# Side-chain choices for a minibinder against a Halobacteriales HEAT repeat protein

This site on a HEAT repeat-containing protein from Halobacteriales posed a problem of mixed chemistry: its helices carried acidic, basic, polar and hydrophobic side chains close together. Covering such a surface displaces water, which is favorable over nonpolar groups but costly for polar groups left without a partner.

Target sequence: MEDLPTDVRTVLSQLFAEGRRALAEDDDPATARESVTSAASVVRNKLPDGEFKRELRHGCERVVDLLDTGDEPADADAAVEYLAAMERRLDAVE

Starting minibinder, 83 residues: SLAEATKRVQRLVVKAALKLVRMVKKILAEGGTEEEFEKAVEEVKKELLKILEEKEGGSPALVEFGIKLFDIYARVLVEADSN

Structure prediction before any mutation:
């Protein structure tokens, strides 16, 4: 079982949480996109290669795609669900 | 409650970190130096300290927590961007 440095896990968890809150509470997809884009950079450069890294990269890509192409409430709801799932995945690594 | 205040601090810190990311991307695009990175970190950190003291100054521990959390974010983000 790989050790995820606590600092990296904390940063990712908070970036995903901020993206989720920006969408769900503030209706601010620009902030959500920035937060997820920063998270994606951390995933690419700080996580070891493996299934966990690929899973989080995929999740970040889905969120960005939803934010770039979608203007409807269902697209924002889907992005929120991806972000929440990534938060839960990070919490499980503990 | 402490849990609610902690969430407020965390949100302030992540917003400051996102501002730092925008500044760092601009510095990199212009061929900036490590000194310019360090200056940007200090500028955002000073702004964050003002906001933390304004909103949470009644709890020096929460202000300190926020600054320490920002130092973590800055280190992780700078390392991620520098490859």
């Amino acid at each position: 079982m790989e050790d995820l440095p606590t600092d990296v896990r904390t940063v990712l968890s908070q970036l995903f949480a901020e993206g989720r809150r920006a969408l769900a509470e503030d209706d601010d997809p620009a902030t959500a996109r920035e937060s997820v884009t920063s998270a994606a950079s951390v995933v690419r450069n700080k996580l070891p290669d493996g299934e966990f890294k690929r899973e989080l990269r995929h999740g970040c890509e889905r969120v960005v795609d939803l934010l770039d192409t979608g203007d409807e409430p269902a697209d924002a709801d889907a992005a929120v669900e991806y972000l929440a799932a990534m938060e839960r995945r990070l919490d499980a690594v503990e | 409650s402490l849990a609610e205040a902690t969430k407020r601090v965390q949100r302030l810190v992540v917003k400051a970190a996102l501002k730092l990311v925008r500044m760092v991307k601009k510095i990199l695009a212009e061929g900036g130096t490590e000194e310019e990175f360090e200056k940007a970190v200090e500028e955002v950190k000073k702004e964050l300290l003002k906001i933390l003291e304004e909103k949470e100054g009644g709890s020096p521990a929460l202000v300190e927590f926020g600054i320490k959390l920002f130092d973590i974010y800055a280190r992780v983000l700078v390392e991620a961007d520098s490859n």

All structures and binding effects here were computed, and none has been tested experimentally. Each candidate made one substitution in the parent, meaning the best binder design up to that point.

## 1. Arginine in place of Val76

Val76, on binder helix 3, rested against target Asp7, Val11 and Val42. In silico, the arginine variant's affinity fell far below the parent's. No reliable bound arrangement emerged, probably because a long, charged side chain could not fit beside the target's valines.

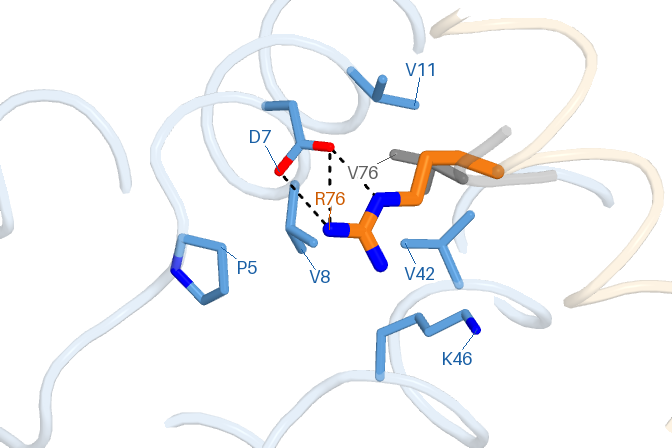
Arginine (orange) in place of Val76 (gray), with target residues in blue, including Asp7, Val11 and Val42. Dashes in these pictures mark polar contacts in a single prediction; a bond that most other predictions lack is treated as absent in the text.

## 2. Arginine in place of Tyr73

Tyr73, also on helix 3, lay against target Val11 and Gln14. The predicted verdict on arginine was reduced binding, so tyrosine stayed. Arginine still touched Val11 and hydrogen-bonded to Gln14, but that may not have repaid the cost of putting a charge beside nonpolar surface.

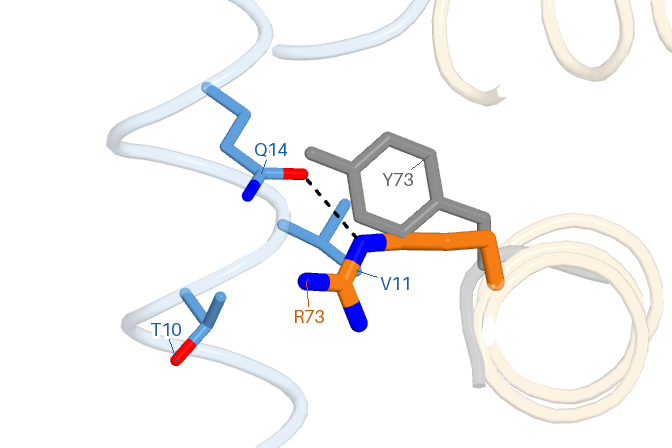
Arginine in place of Tyr73, with target Thr10, Val11 and Gln14.

## 3. Valine in place of Lys7

The binder's Lys7, on helix 1, had no consistent contact with the target. When the valine variant was assessed, its modeled binding was stronger, and it became the parent. Valine only grazed target Arg21, so the gain may have come from removing a positive charge near that arginine.

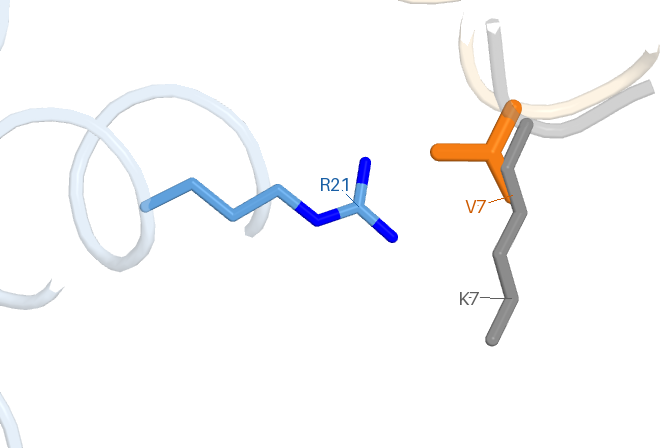
Valine in place of Lys7, with target Arg21.

## 4. Threonine in place of Ala80

Ala80, on helix 3, touched target Val42 and made a backbone hydrogen bond to Asn45. The threonine variant's computed affinity was on par with the parent's, and alanine was retained. Threonine kept the backbone bond and leaned on target Ser41 and Asn45. Gains and losses nearby perhaps canceled: binder Tyr73 reached target Leu15, while binder Leu77 and Asp81 lost their respective interactions with target Val11 and Ser41.

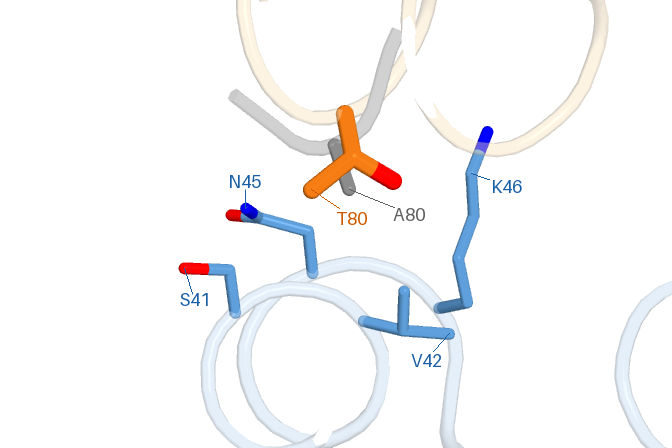
Threonine in place of Ala80, with target Ser41, Val42, Asn45 and Lys46.

## 5. Lysine in place of Arg75

Arg75, on helix 3, formed a salt bridge with target Asp7. The verdict on lysine was essentially unchanged predicted binding, and the parent stood. Lysine found no lasting partner, suggesting that the bridge contributed little, as is common for ion pairs competing with water.

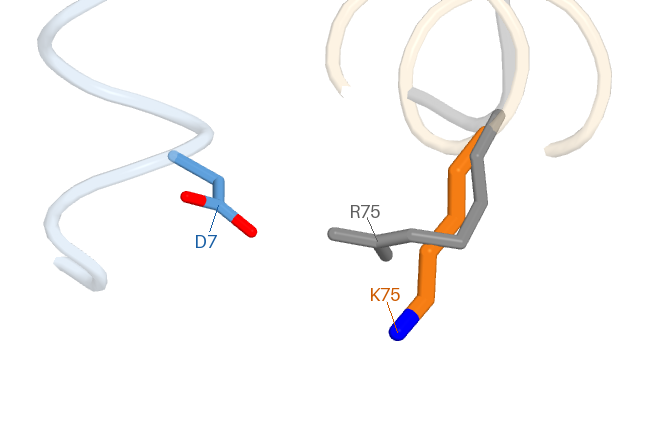
Lysine in place of Arg75, with target Asp7.

## 6. Tyrosine in place of Ile72

Ile72, on helix 3, sat against target Asp7. With tyrosine there, modeled binding was much weaker than the parent's, and the candidate was dropped. Tyrosine still touched Asp7, but binder Arg75 lost its bridge to that residue. Losing the bridge had been tolerated in candidate 5, so the contacts did not explain so large a decline.

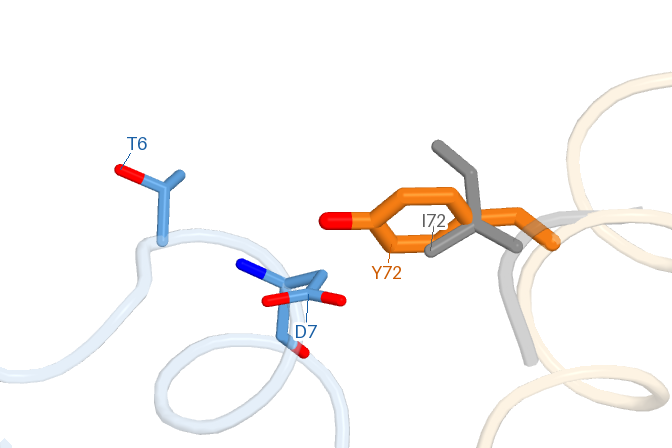
Tyrosine in place of Ile72, with target Thr6 and Asp7.

## 7. Valine in place of Arg11

From helix 1, Arg11 formed salt bridges with target Glu18, Glu25 and Asp26 while lying against the like-charged Arg21. In silico, the valine variant's affinity declined, so arginine stayed. Valine kept only the Arg21 contact. Pairing with the acidic cluster apparently outweighed any repulsion between the arginines.

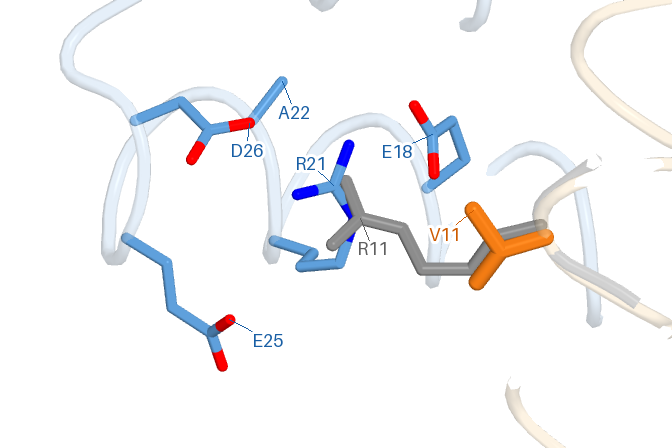
Valine in place of Arg11, with target Glu18, Arg21, Glu25 and Asp26.

## 8. Proline in place of Leu77

Leu77, within helix 3, contacted target Val11. The computed verdict on proline was sharply reduced binding, and it was discarded. The variant could not be placed on the target with confidence. Proline lacks the amide hydrogen needed for helical hydrogen bonding and probably distorted this part of the binding face.

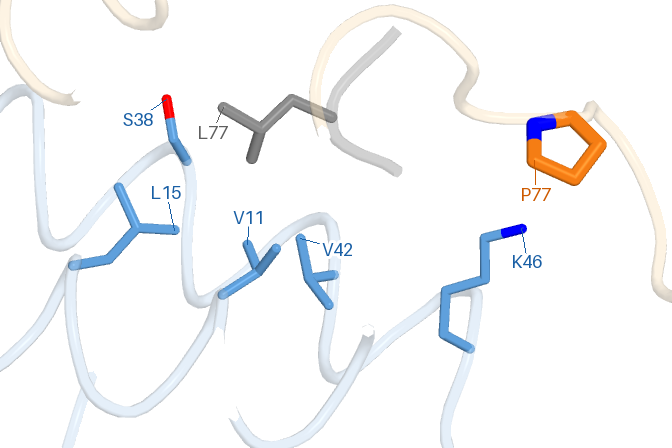
Proline in place of Leu77, overlaid on the parent's pose, with target Val11, Leu15, Ser38 and Val42.

## 9. Arginine in place of Ile72

This candidate again replaced the isoleucine beside target Asp7. Its predicted binding was comparable to the parent's, and it was not carried forward. Arginine preserved the contact and added a salt bridge to Asp7, for no clear benefit. Its flexible chain may have been easier to accommodate than tyrosine's rigid ring.

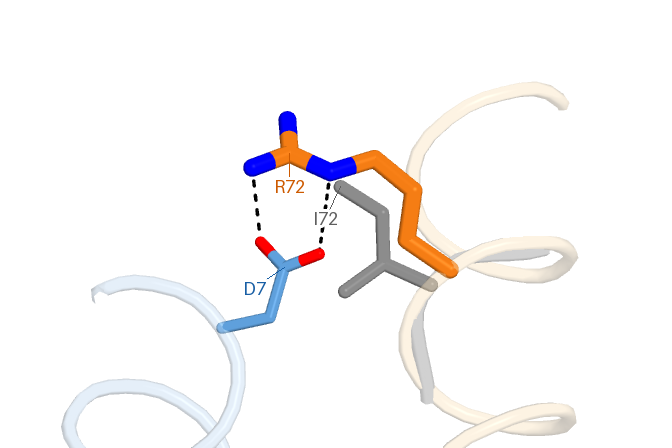
Arginine in place of Ile72, with target Asp7.

## 10. Leucine in place of Asp81

Asp81, near the end of helix 3, hydrogen-bonded to target Ser41. In silico, the leucine variant's affinity improved greatly, making it the new parent, with Val7 retained. Leucine merely brushed Ser41, so new contacts did not account for the gain. Plausibly, it spared the cost of dehydrating a carboxylate against an acidic protein, or stabilized the helix.

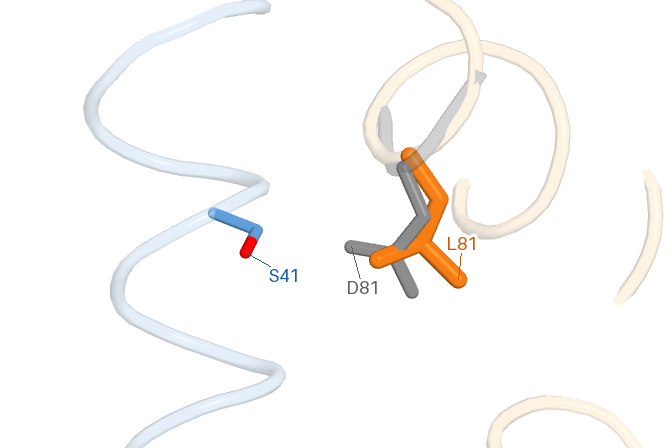
Leucine in place of Asp81, with target Ser41.

## 11. Alanine in place of Glu79

Glu79, on helix 3, made a salt bridge with target Lys46. The modeled verdict on alanine was about the same binding, and glutamate remained. Alanine scarcely reached Lys46, so this ion pair also seemed dispensable.

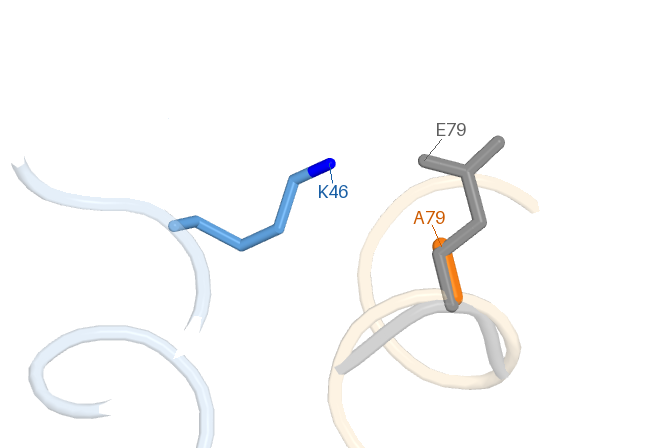
Alanine in place of Glu79, with target Lys46.

## 12. Glycine in place of Leu77

In this parent, Leu77 lightly touched target Val11, Leu15, Ser38 and Val42. The glycine variant was predicted to bind more weakly and was set aside. Glycine made no stable contact, and packing was also lost between binder Tyr73 and target Gln14, and between binder Val76 and target Val42. Like proline, glycine is a poor helix former, so leucine probably helped hold its neighbors in position.

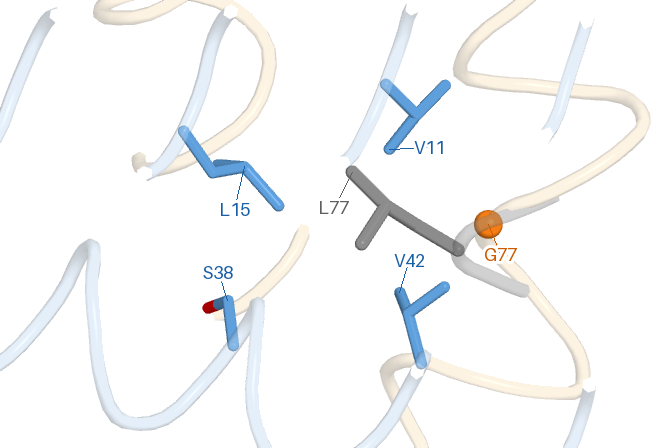
Glycine in place of Leu77, with target Val11, Leu15, Ser38 and Val42.

## 13. Phenylalanine in place of Val76

The binder's Val76 still nestled against target Asp7, Val11 and Val42. The phenylalanine variant's computed affinity dropped steeply, and valine stayed. The ring met target Asp7, Val8 and Val11 but missed Val42. Together with the arginine result, this suggested a space too tight for large side chains, even hydrophobic ones.

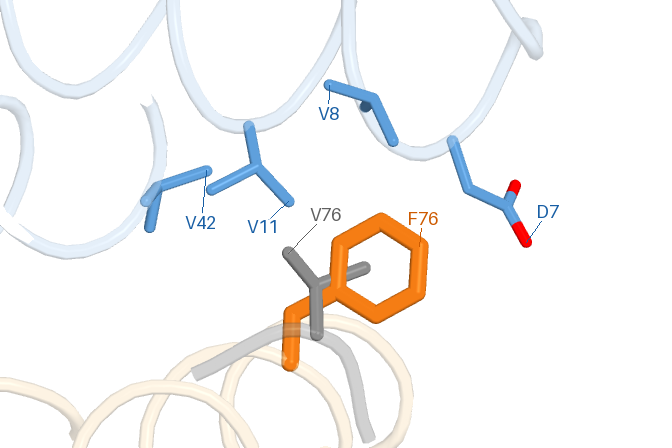
Phenylalanine in place of Val76, with target Asp7, Val8, Val11 and Val42.

## 14. Isoleucine in place of Val76

This substitution added one carbon to the side chain facing target Asp7, Val11 and Val42. The predicted verdict was roughly unchanged binding, leaving the parent in place. Isoleucine kept those contacts and reached target Val8 and Lys46. However, binder Arg11 lost its bridges to target Glu18 and Asp26, and binder Ala80 its bond to target Asn45, as though the binder had shifted to make room.

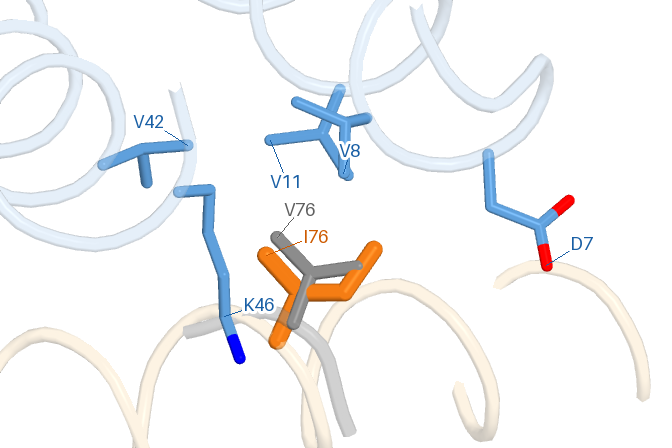
Isoleucine in place of Val76, with target Asp7, Val8, Val11, Val42 and Lys46.

## 15. Aspartate in place of Ala80

The binder's Ala80 lay on target Val42, with its backbone bond to Asn45. With aspartate, expected binding was far weaker than the parent's, and alanine was kept. Aspartate touched target Asn45 and formed a salt bridge with Lys46, but lost the Val42 contact and the backbone bond. Since similarly sized threonine was tolerated, partial burial of the charge was a likely cause.

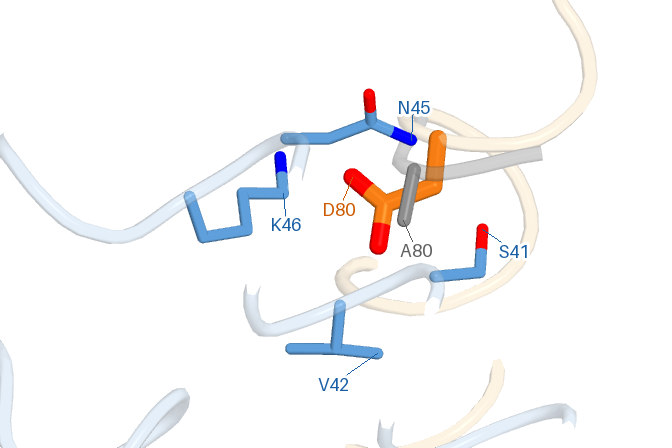
Aspartate in place of Ala80, with target Ser41, Val42, Asn45 and Lys46.

## 16. Methionine in place of Tyr73

The parent's Tyr73 contacted target Val11 and Gln14. In silico, the methionine variant's affinity improved, and the substitution was adopted. Methionine held both contacts and added target Leu15, while binder Leu69 settled against Gln14. A flexible, nonpolar chain probably followed this surface better than a rigid ring or a charged arginine.

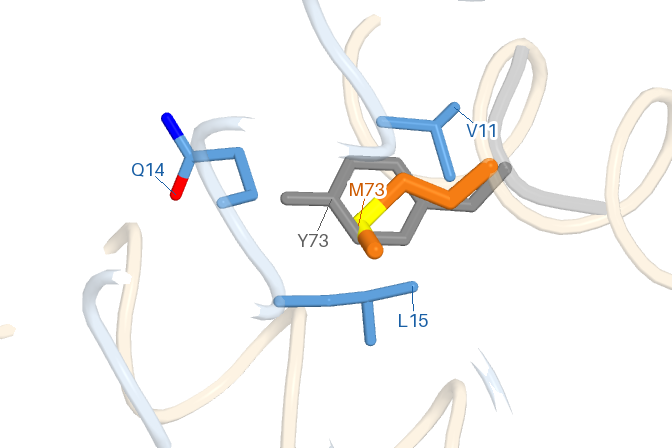
Methionine in place of Tyr73, with target Val11, Gln14 and Leu15.

## What the target wants from a binder

The best design overall was candidate 16, combining valine in place of Lys7, leucine in place of Asp81 and methionine in place of Tyr73. Its interface was modeled with confidence, and its predicted binding was far better than the starting design's.

Final sequence: SLAEATVRVQRLVVKAALKLVRMVKKILAEGGTEEEFEKAVEEVKKELLKILEEKEGGSPALVEFGIKLFDIMARVLVEALSN

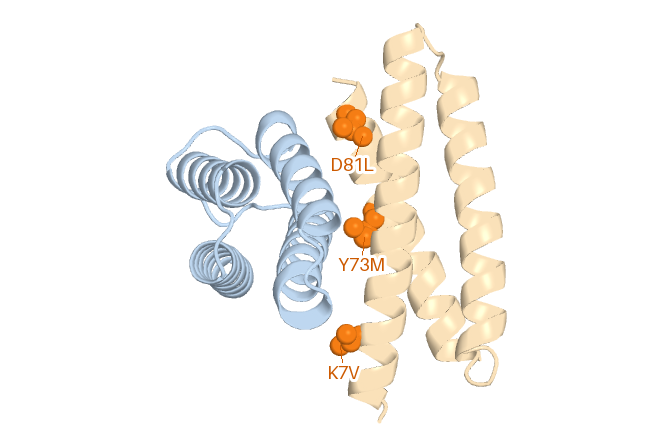
The final complex, with the target pale blue, the binder pale orange and the substituted side chains as orange spheres.

The predictions favored an intact helix 3 presenting nonpolar side chains to target Val11, Leu15 and Val42. On the binder, that meant flexible methionine at 73, compact valine or isoleucine at 76, helix-forming leucine at 77 and a small, uncharged residue at 80. Leucine was strongly preferred to aspartate at 81. On helix 1, they favored arginine at 11, facing target Glu18, Glu25 and Asp26, and valine over lysine at 7, beside target Arg21. The salt bridges from binder positions 75 and 79 each appeared optional.

The binder residues to avoid, by these predictions, were arginine at 73, bulky side chains at 76, tyrosine at 72, proline or glycine at 77, and aspartate at 80 or 81, even where they offered a hydrogen bond or salt bridge.